A protein surface that mixes hydrophobic side chains, exposed backbone and charges of both signs poses a chemical problem: a binder must cover the oily parts without stranding polar groups away from water. The site considered here lay on a nucleotidyl transferase AbiEii/AbiGii toxin family protein from Pseudomonadota, and its partner was a helical minibinder of 79 residues. Nothing was measured experimentally; all structures and binding effects were computed predictions.

Target sequence: MRDFFELSAGDQEDLLETAAQTLGRPAYVLEKDIYVVWVLGAIFSAPIGDHITFKGGTSLSKVYRLIDRFSEDLDLTYDVRQMLQRAESEIPESSSQARRWTEEVRKQLPVWIEQIVAPLLGEAITAAGIKLDLEQEGDKLYLHYPPRTPASSYIQPRVLLEFGARSTGEPHARHPVTCDLVEAGLEGVSFPEANLAVMDVARTFWE

Starting binder sequence: MSFFKLGLTDEEIEAFYERELERLKKRRDELEEFFRQKGLSLESPEPRRALQAVQRQTETVAFNLMDFLEERARRRARQ

A model of the two together, with the target as the first chain:
């Protein structure tokens, strides 16, 4: 069985178009999903992954299957107490404390991404032999991939990670996630998998 | 609860969070007094469990406030 990333550009394109036809979904969406799953797997398998929680619109569609929609951003949150070097029981107890913590996070978050997250992903990309270019803009990290499907005016060939530091503690559960195109029943090719810590949608969104 | 659906100003939203933090602090104090009057150590299982529940609620409110403050700051920087 061959890894999807080891296929030629032409074979990758043919496989994506076949899956798109079978599933009734655009090939460029299925392509982006492969890179999304790979990037999430790299993050959550690393040591910092024990302190990161995946949330947002993509989390709802990918893990819980509650909304069949595509989000541009992958929203990740890192334990704020880890980032600010505070005790695990410590919380802001007033609005003025919350403002001070928010300001400190705003200062430290881009540095943490530059010094920890980007190098971690760069090492994973090199080790896997995958063509992804990293670009950081403040609290955002872009991973640009070479598209194997026709260019889309609606979706850029990139994965966007947006980070925050507002985790409410340890993750509730880890959830296995696979690429959407696997549902097409393709033979002889393996795809990325991830095991994500996801914010509890029922409790988090009601508060 | 979504504040944008209620038409609240940024100031009204922050005031809501501040009042909620104050309410939860009062609830914690009331629970501690209740258990003390029952002669229970705050470290015994029932008091500890009840106070942990209040602590989780307080954490949720506090971190939702931080999320709101960050979103407000981003909106104001984009003007």
């Amino acid at each position: 069985m061959r890894d999807f990333f080891e296929l030629s550009a032409g074979d990758q394109e043919d496989l994506l178009e076949t899956a798109a036809q079978t599933l009734g979904r655009p090939a460029y969406v299925l392509e982006k999903d492969i890179y999304v799953v790979w990037v999430l797997g790299a993050i959550f398998s690393a040591p910092i992954g024990d302190h990161i929680t995946f949330k947002g619109g993509t989390s709802l569609s990918k893990v819980y299957r509650l909304i069949d929609r595509f989000s541009e951003d992958l929203d990740l949150t890192y334990d704020v107490r880890q980032m600010l070097q505070r005790a695990e029981s410590e919380i802001p107890e007033s609005s003025s404390q919350a403002r001070r913590w928010t300001e400190e996070v705003r200062k430290q978050l881009p540095v943490w991404i530059e010094q920890i997250v980007a190098p971690l992903l760069g090492e994973a990309i090199t080790a896997a032999g995958i063509k992804l270019d990293l670009e950081q803009e403040g609290d955002k990290l872009y991973l640009h991939y070479p598209p194997r499907t026709p260019a889309s005016s609606y979706i850029q060939p990139r994965v966007l990670l947006e980070f925050g530091a507002r985790s409410t503690g340890e993750p509730h559960a880890r959830h296995p996630v696979t690429c959407d195109l696997v549902e097409a029943g393709l033979e002889g090719v393996s795809f990325p998998e991830a095991n994500l810590a996801v914010m509890d949608v029922a409790r988090t969104f009601w508060e | 609860m979504s504040f944008f659906k209620l038409g609240l100003t940024d100031e009204e939203i922050e005031a809501f969070y501040e009042r909620e933090l104050e309410r939860l602090k009062k609830r914690r104090d009331e629970l501690e007094e209740f258990f003390r009057q029952k002669g229970l150590s705050l470290e015994s299982p029932e008091p500890r469990r009840a106070l942990q529940a209040v602590q989780r609620q307080t954490e949720t409110v506090a971190f939702n406030l931080m999320d709101f403050l960050e979103e407000r700051a981003r909106r104001r920087a984009r003007q």

Each variant was made from, and compared with, the working design, meaning the best binder up to that point.

The first mutation, p.Leu21Phe, replaced a leucine in the binder's first helix that rested against target Ser94. Predicted affinity increased, and the mutation was kept. The ring lay along target Glu93, Ser94 and Ser95, so broader coverage probably helped in this background.

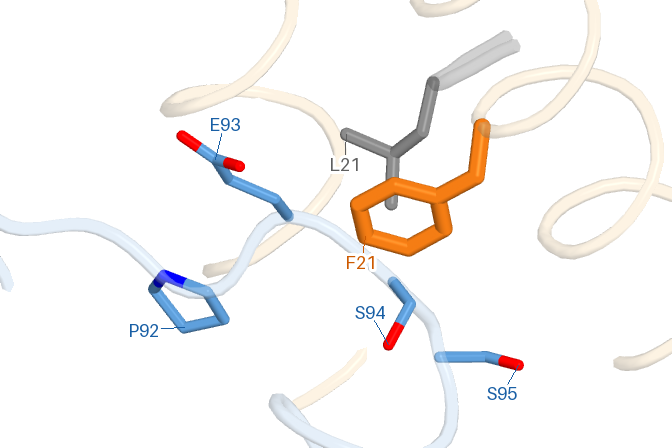
The p.Leu21Phe site beside target Pro92 to Ser95, with the old side chain gray, the new one orange and target residues blue. Here and below, any dashes link polar atoms that lie close in one sampled model; the text counts only contacts that most of the models share.

In the second helix, p.Ala62Glu + p.Leu69Pro changed an alanine touching target Pro92 and a leucine touching target Arg99 and Thr102. The pair was predicted to destabilize the complex severely and was discarded. The binder could not be placed reliably. Proline may have disrupted the helix, or glutamate may have crowded the target, but their effects were not separated.

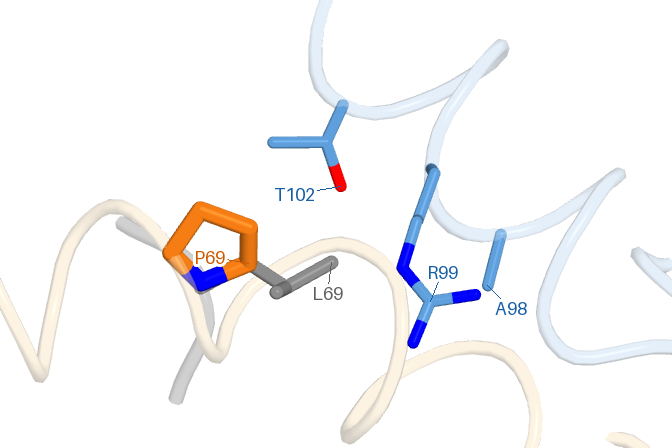
The p.Leu69Pro mutation, overlaid on the earlier design's pose, near target Ala98, Arg99 and Thr102.

The variant p.Ser2Pro + p.Thr58Leu altered a loop serine with no lasting target contact and a second-helix threonine lying against target Ile91. It was predicted to boost binding and became the working design. Pro2 stayed free of the target and Leu58 only grazed Ile91. Elsewhere, binder Glu18 met target Ser95, while binder Lys25 and Arg28 engaged the backbone and charge of target Glu93, respectively. The benefit may have been indirect and could not be assigned to either mutation.

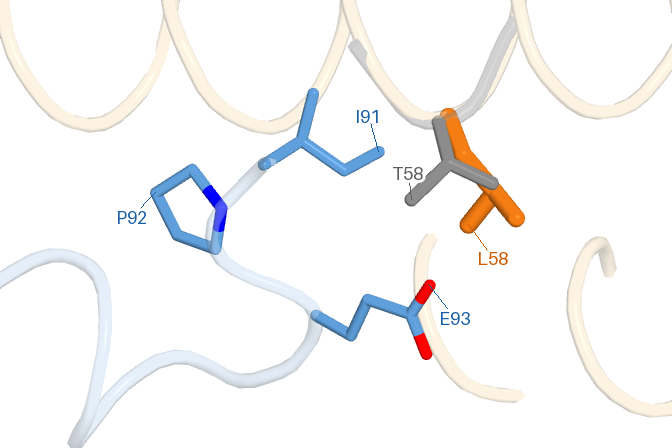
The p.Thr58Leu site with target Ile91, Pro92 and Glu93.

Next, p.Thr60Ser + p.Phe63Gln changed a second-helix threonine without steady target contact and a ring nestled against target Val80, Pro92 and Arg166. Predicted affinity was lower, so neither was retained. Ser60 found no partner, while Gln63 touched target Ser167 and hydrogen-bonded to its backbone. That bond perhaps failed to repay the lost hydrophobic packing, although Ser60 could also have contributed.

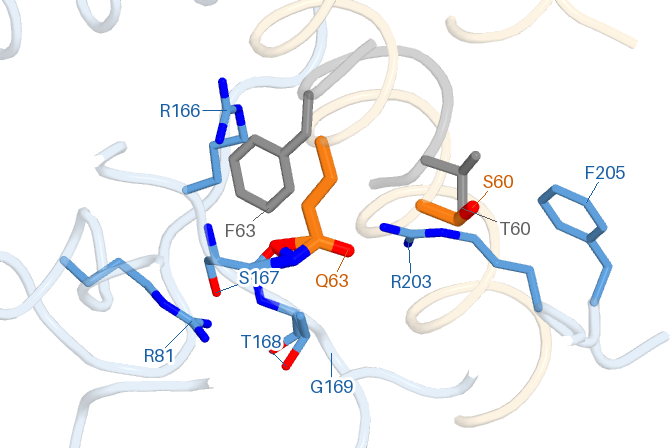
The p.Thr60Ser + p.Phe63Gln sites near target Arg81, Arg166 and Ser167.

The mutation p.Glu70Arg reversed a second-helix charge that paired with target Arg166 but sat near the similarly charged target Asp139. It was predicted to diminish binding and was dropped. Arg70 formed a salt bridge with Asp139 and a hydrogen bond to the backbone of target Phe163, but both it and binder Met66 lost their hold on Arg166. The original interactions were apparently worth more.

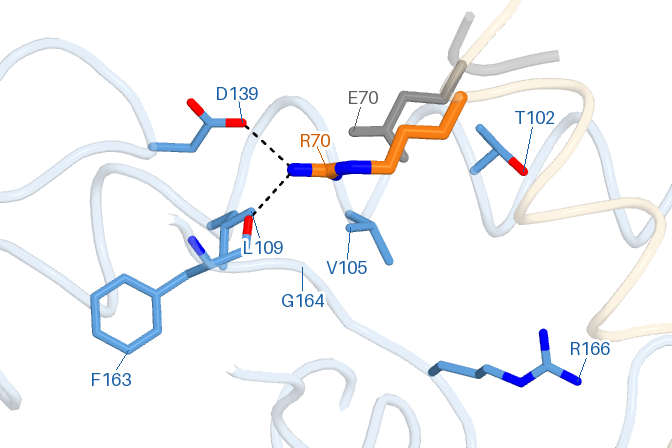
The p.Glu70Arg site among target Asp139, Phe163 and Arg166.

In the first helix, p.Arg28Pro replaced the arginine that formed a salt bridge with target Glu93. Predicted affinity decreased sharply, and arginine stayed. Pro28 had no stable target contact, and binder Met66 and Glu70 disengaged from target Arg166. Because proline lacks the amide hydrogen that helices rely on, distortion may have compounded the loss of the charge pair.

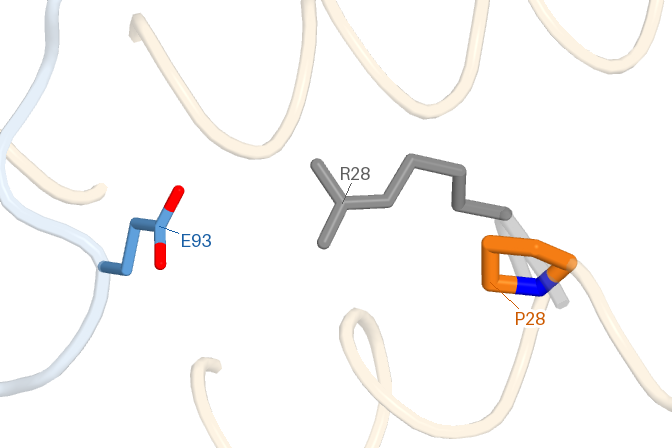
The p.Arg28Pro site opposite target Glu93.

With p.Met66Tyr, a ring replaced a second-helix methionine that lay against target Ala98, Trp101 and Arg166. Predicted affinity was much lower, and the variant was set aside. Tyrosine newly reached target Val80, Thr102 and Ala165, hydrogen-bonding to the backbone of the last. However, the binder shifted, and its Arg28 and Glu70 lost their salt bridges. The rigid ring probably could not fit where flexible methionine had.

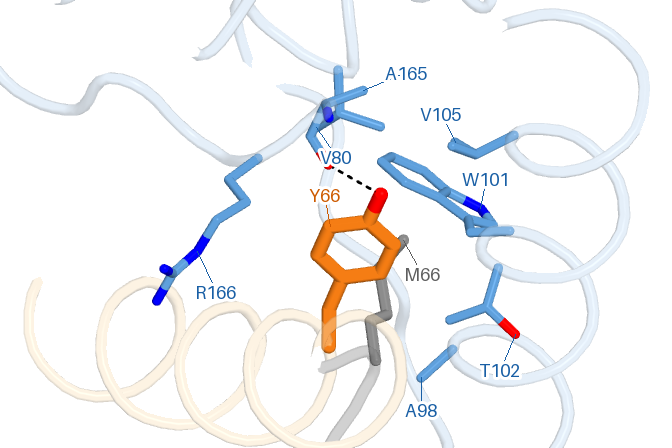
The p.Met66Tyr site among target Val80, Trp101, Ala165 and Arg166.

The mutation p.Ala62Gly removed the methyl group resting on target Pro92. Predicted affinity was essentially unchanged, and the working design kept alanine. Glycine only brushed target Pro92 and Ala98, so the methyl apparently contributed little.

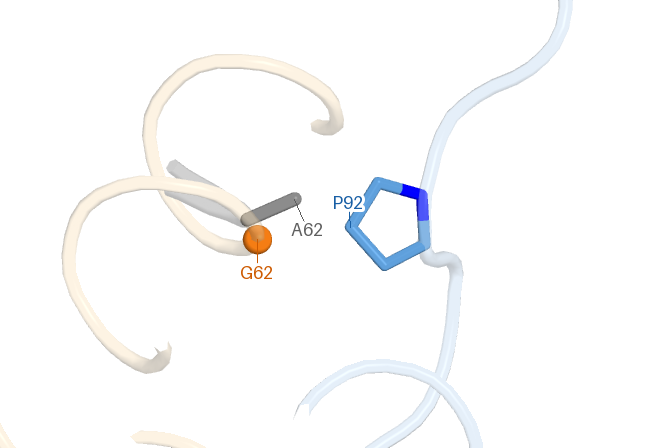
The p.Ala62Gly site beside target Pro92.

Then p.Arg28Gln exchanged the salt-bridge partner of target Glu93 for a neutral amide. This was predicted to destabilize the complex and was not adopted. Gln28 made no persistent contact, binder Lys25 lost its hydrogen bond to Glu93, and binder Met66 parted from target Arg166. Since glutamine suits helices, the result suggested that the charge pair itself mattered.

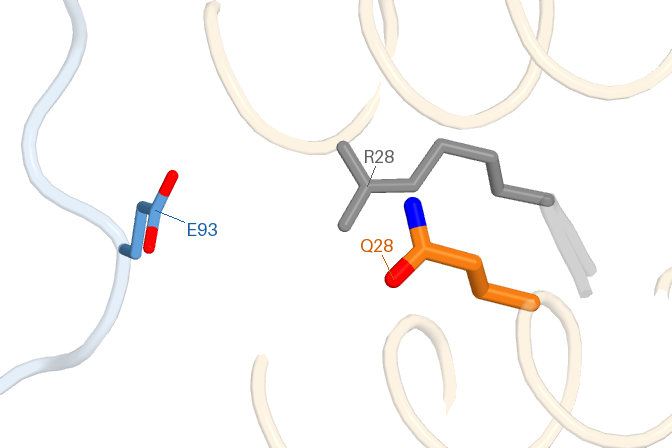
The p.Arg28Gln site opposite target Glu93.

The variant p.Leu65Ala + p.Leu69Phe changed two second-helix leucines, the former touching target Ser95 and Ala98, the latter target Ala98 and Arg99. Predicted affinity was higher, and both mutations were carried forward. Ala65 scarcely reached Ala98, but Phe69 spread across target Ser95, Ala98, Arg99 and Thr102, while binder Glu14 and Glu18 gained hydrogen bonds with Ser95. A large ring beside a smaller neighbor plausibly fitted the target helix better, though this variant alone could not divide the credit.

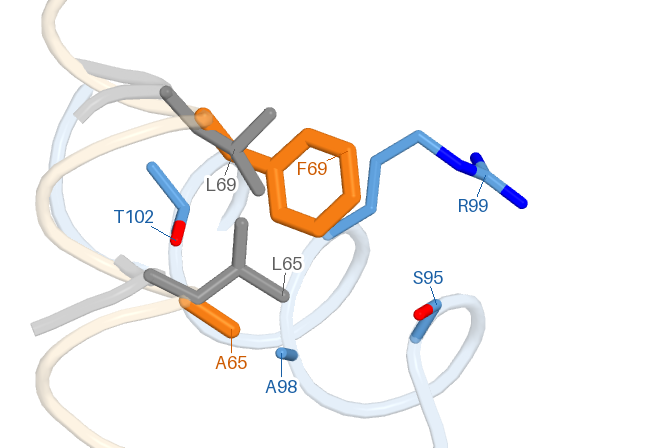
The p.Leu65Ala + p.Leu69Phe sites along target Ser95, Ala98, Arg99 and Thr102.

The double reversion p.Phe21Leu + p.Phe69Leu removed the ring covering target Pro92 to Ser95 and the ring on the target helix. Predicted affinity decreased, so both phenylalanines remained. Leu21 touched only target Glu93 and Ser94, and Leu69 only target Ala98 and Arg99. Reduced coverage at either position, or both, was the likely cause.

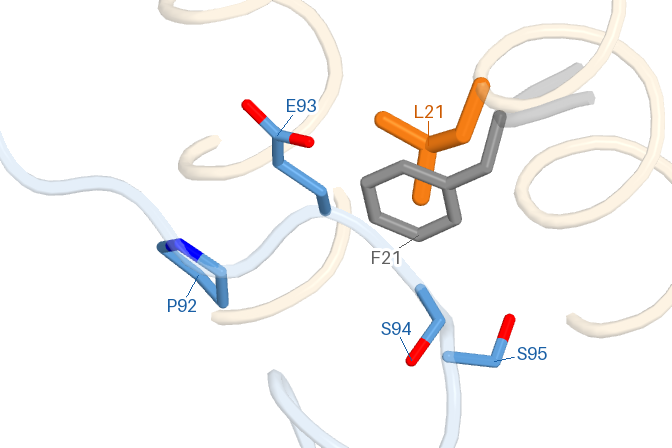
The p.Phe21Leu site beside target Pro92 to Ser95.

In p.Leu58Phe + p.Glu70Gln, the outgoing leucine skimmed target Ile91 and the glutamate paired with target Arg166. The combination was predicted to diminish binding greatly and was rejected. Phe58 settled against target Ile91 and Glu93, whereas Gln70 touched target Thr102 and had no salt bridge. Losing that bridge was a plausible cost, as with p.Glu70Arg, but the added bulk at binder position 58 might also have hurt.

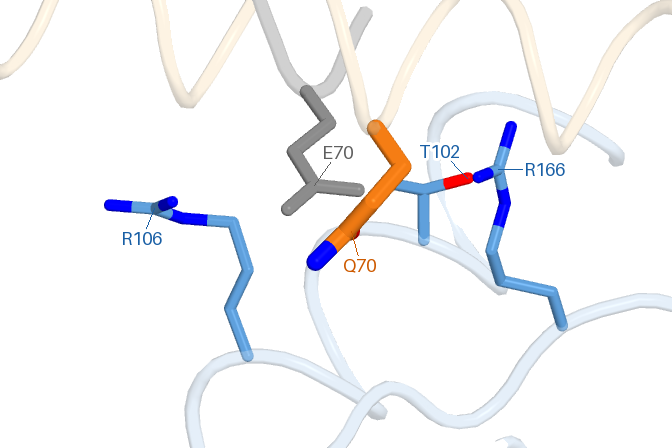
The p.Glu70Gln site near target Thr102, Arg106 and Arg166.

Alone, p.Phe69Leu removed the ring spanning target Ser95, Ala98, Arg99 and Thr102. Predicted affinity was lower, and Phe69 was retained. Leucine held those contacts except Ser95; binder Glu14 also lost its hydrogen bond to that serine, and binder Ala73 left target Arg106. This isolated a contribution from the ring, probably through its longer reach.

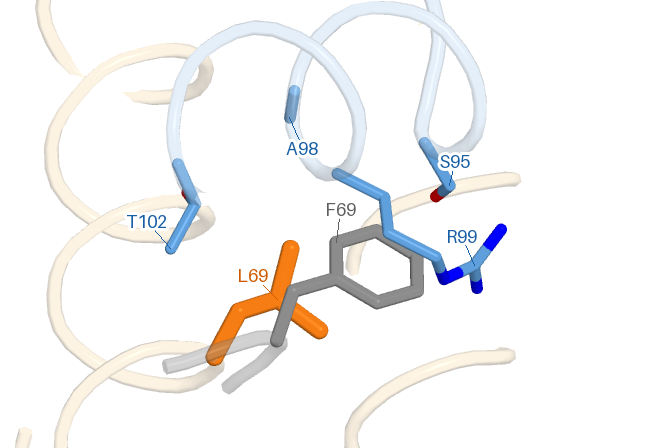
The p.Phe69Leu site along target Ser95, Ala98, Arg99 and Thr102.

The pair p.Met66Tyr + p.Ala73Arg replaced the methionine touching target Pro92, Ala98, Trp101 and Arg166 and a second-helix alanine against target Arg106. It was predicted to destabilize the complex, and neither mutation was kept. Tyr66 again bonded to the backbone of target Ala165, and Arg73 lay against target Thr102 and Arg106. The binder shifted, losing hydrogen bonds to target Ser95. The repeated displacement implicated tyrosine's bulk, though arginine's role remained unresolved.

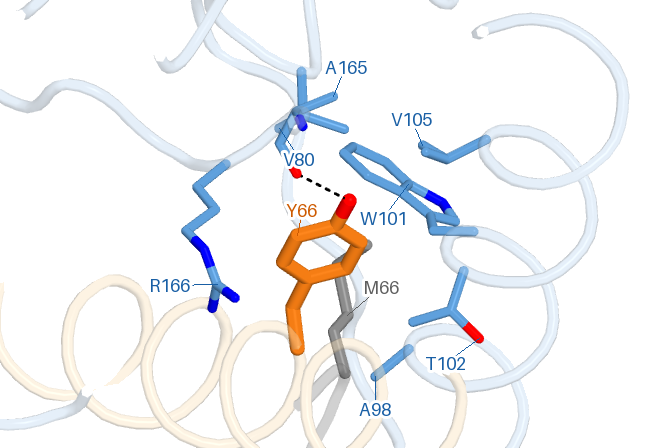
The p.Met66Tyr site among target Val80, Trp101, Ala165 and Arg166.

The single reversion p.Phe21Leu removed the ring lying over target Pro92 to Ser95. Predicted affinity stayed about level, leaving the working design as it was. Leucine touched just target Glu93 and Ser94, and binder Glu14 and Glu18 lost backbone hydrogen bonds to target Ser95, so the contacts did not explain the tolerance. The ring's early advantage apparently depended on the surrounding sequence.

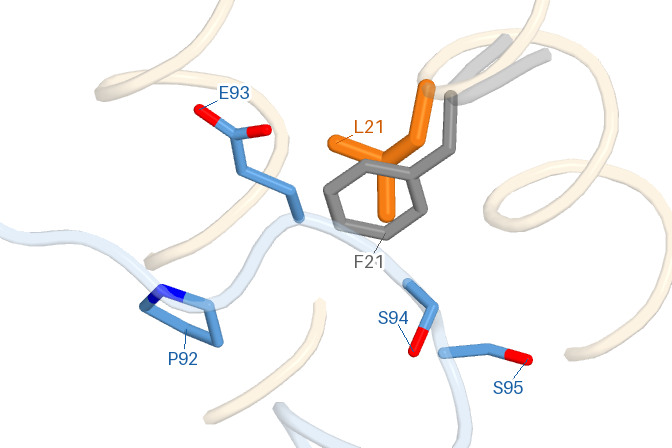
The p.Phe21Leu site beside target Pro92 to Ser95.

In p.Glu22Gln + p.Ala73Glu, the first-helix glutamate had no lasting target partner and the alanine touched target Arg106. Predicted affinity hardly changed, and neither mutation was adopted. Gln22 remained unengaged, while Glu73 formed a salt bridge with Arg106. The cost of taking water from both charges may have offset their attraction.

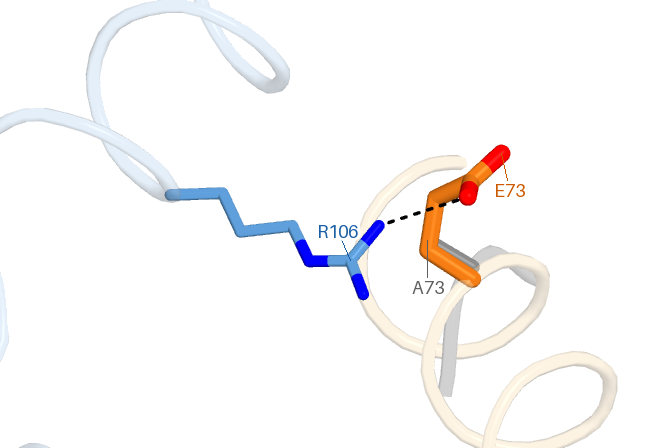
The p.Ala73Glu site opposite target Arg106.

The variant p.Arg56Lys + p.Phe63Ile changed a second-helix arginine without stable target contact and the ring against target Val80, Ile91, Arg166 and Ser167. Predicted affinity decreased, and the working design stood. Lys56 found no partner, and Ile63 touched only Arg166 and Ser167. Losing the hydrophobic partners probably mattered, as with glutamine at position 63, though neither substitution was tested alone.

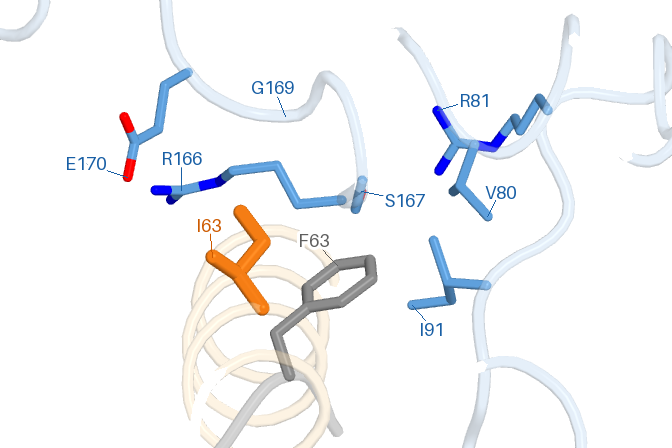
The p.Phe63Ile site among target Val80, Ile91, Arg166 and Ser167.

The best design overall carried p.Ser2Pro + p.Leu21Phe + p.Thr58Leu + p.Leu65Ala + p.Leu69Phe. Its predicted affinity was far higher than the starting binder's, and its interface was modelled with confidence.

Final binder sequence: MPFFKLGLTDEEIEAFYEREFERLKKRRDELEEFFRQKGLSLESPEPRRALQAVQRQLETVAFNAMDFFEERARRRARQ

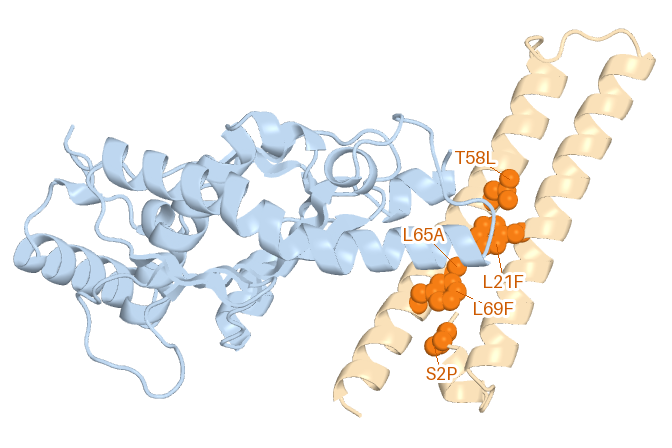
The final complex, with the target pale blue, the binder pale orange and side chains differing from the start as orange spheres.

The predictions favored a hydrophobic core on the binder's second helix: an aromatic ring at 69 across target Ser95, Ala98, Arg99 and Thr102, flexible methionine at 66 against target Trp101, and probably a ring at 63 reaching target Val80 and Ile91. Around it, they favored a positive side chain at binder position 28 for target Glu93 and a negative one at 70 for target Arg166. Binder position 21 ultimately accepted leucine or phenylalanine, and 62 alanine or glycine. They argued against proline within the helices, tyrosine at 66, and trading established packing or salt bridges for new polar contacts.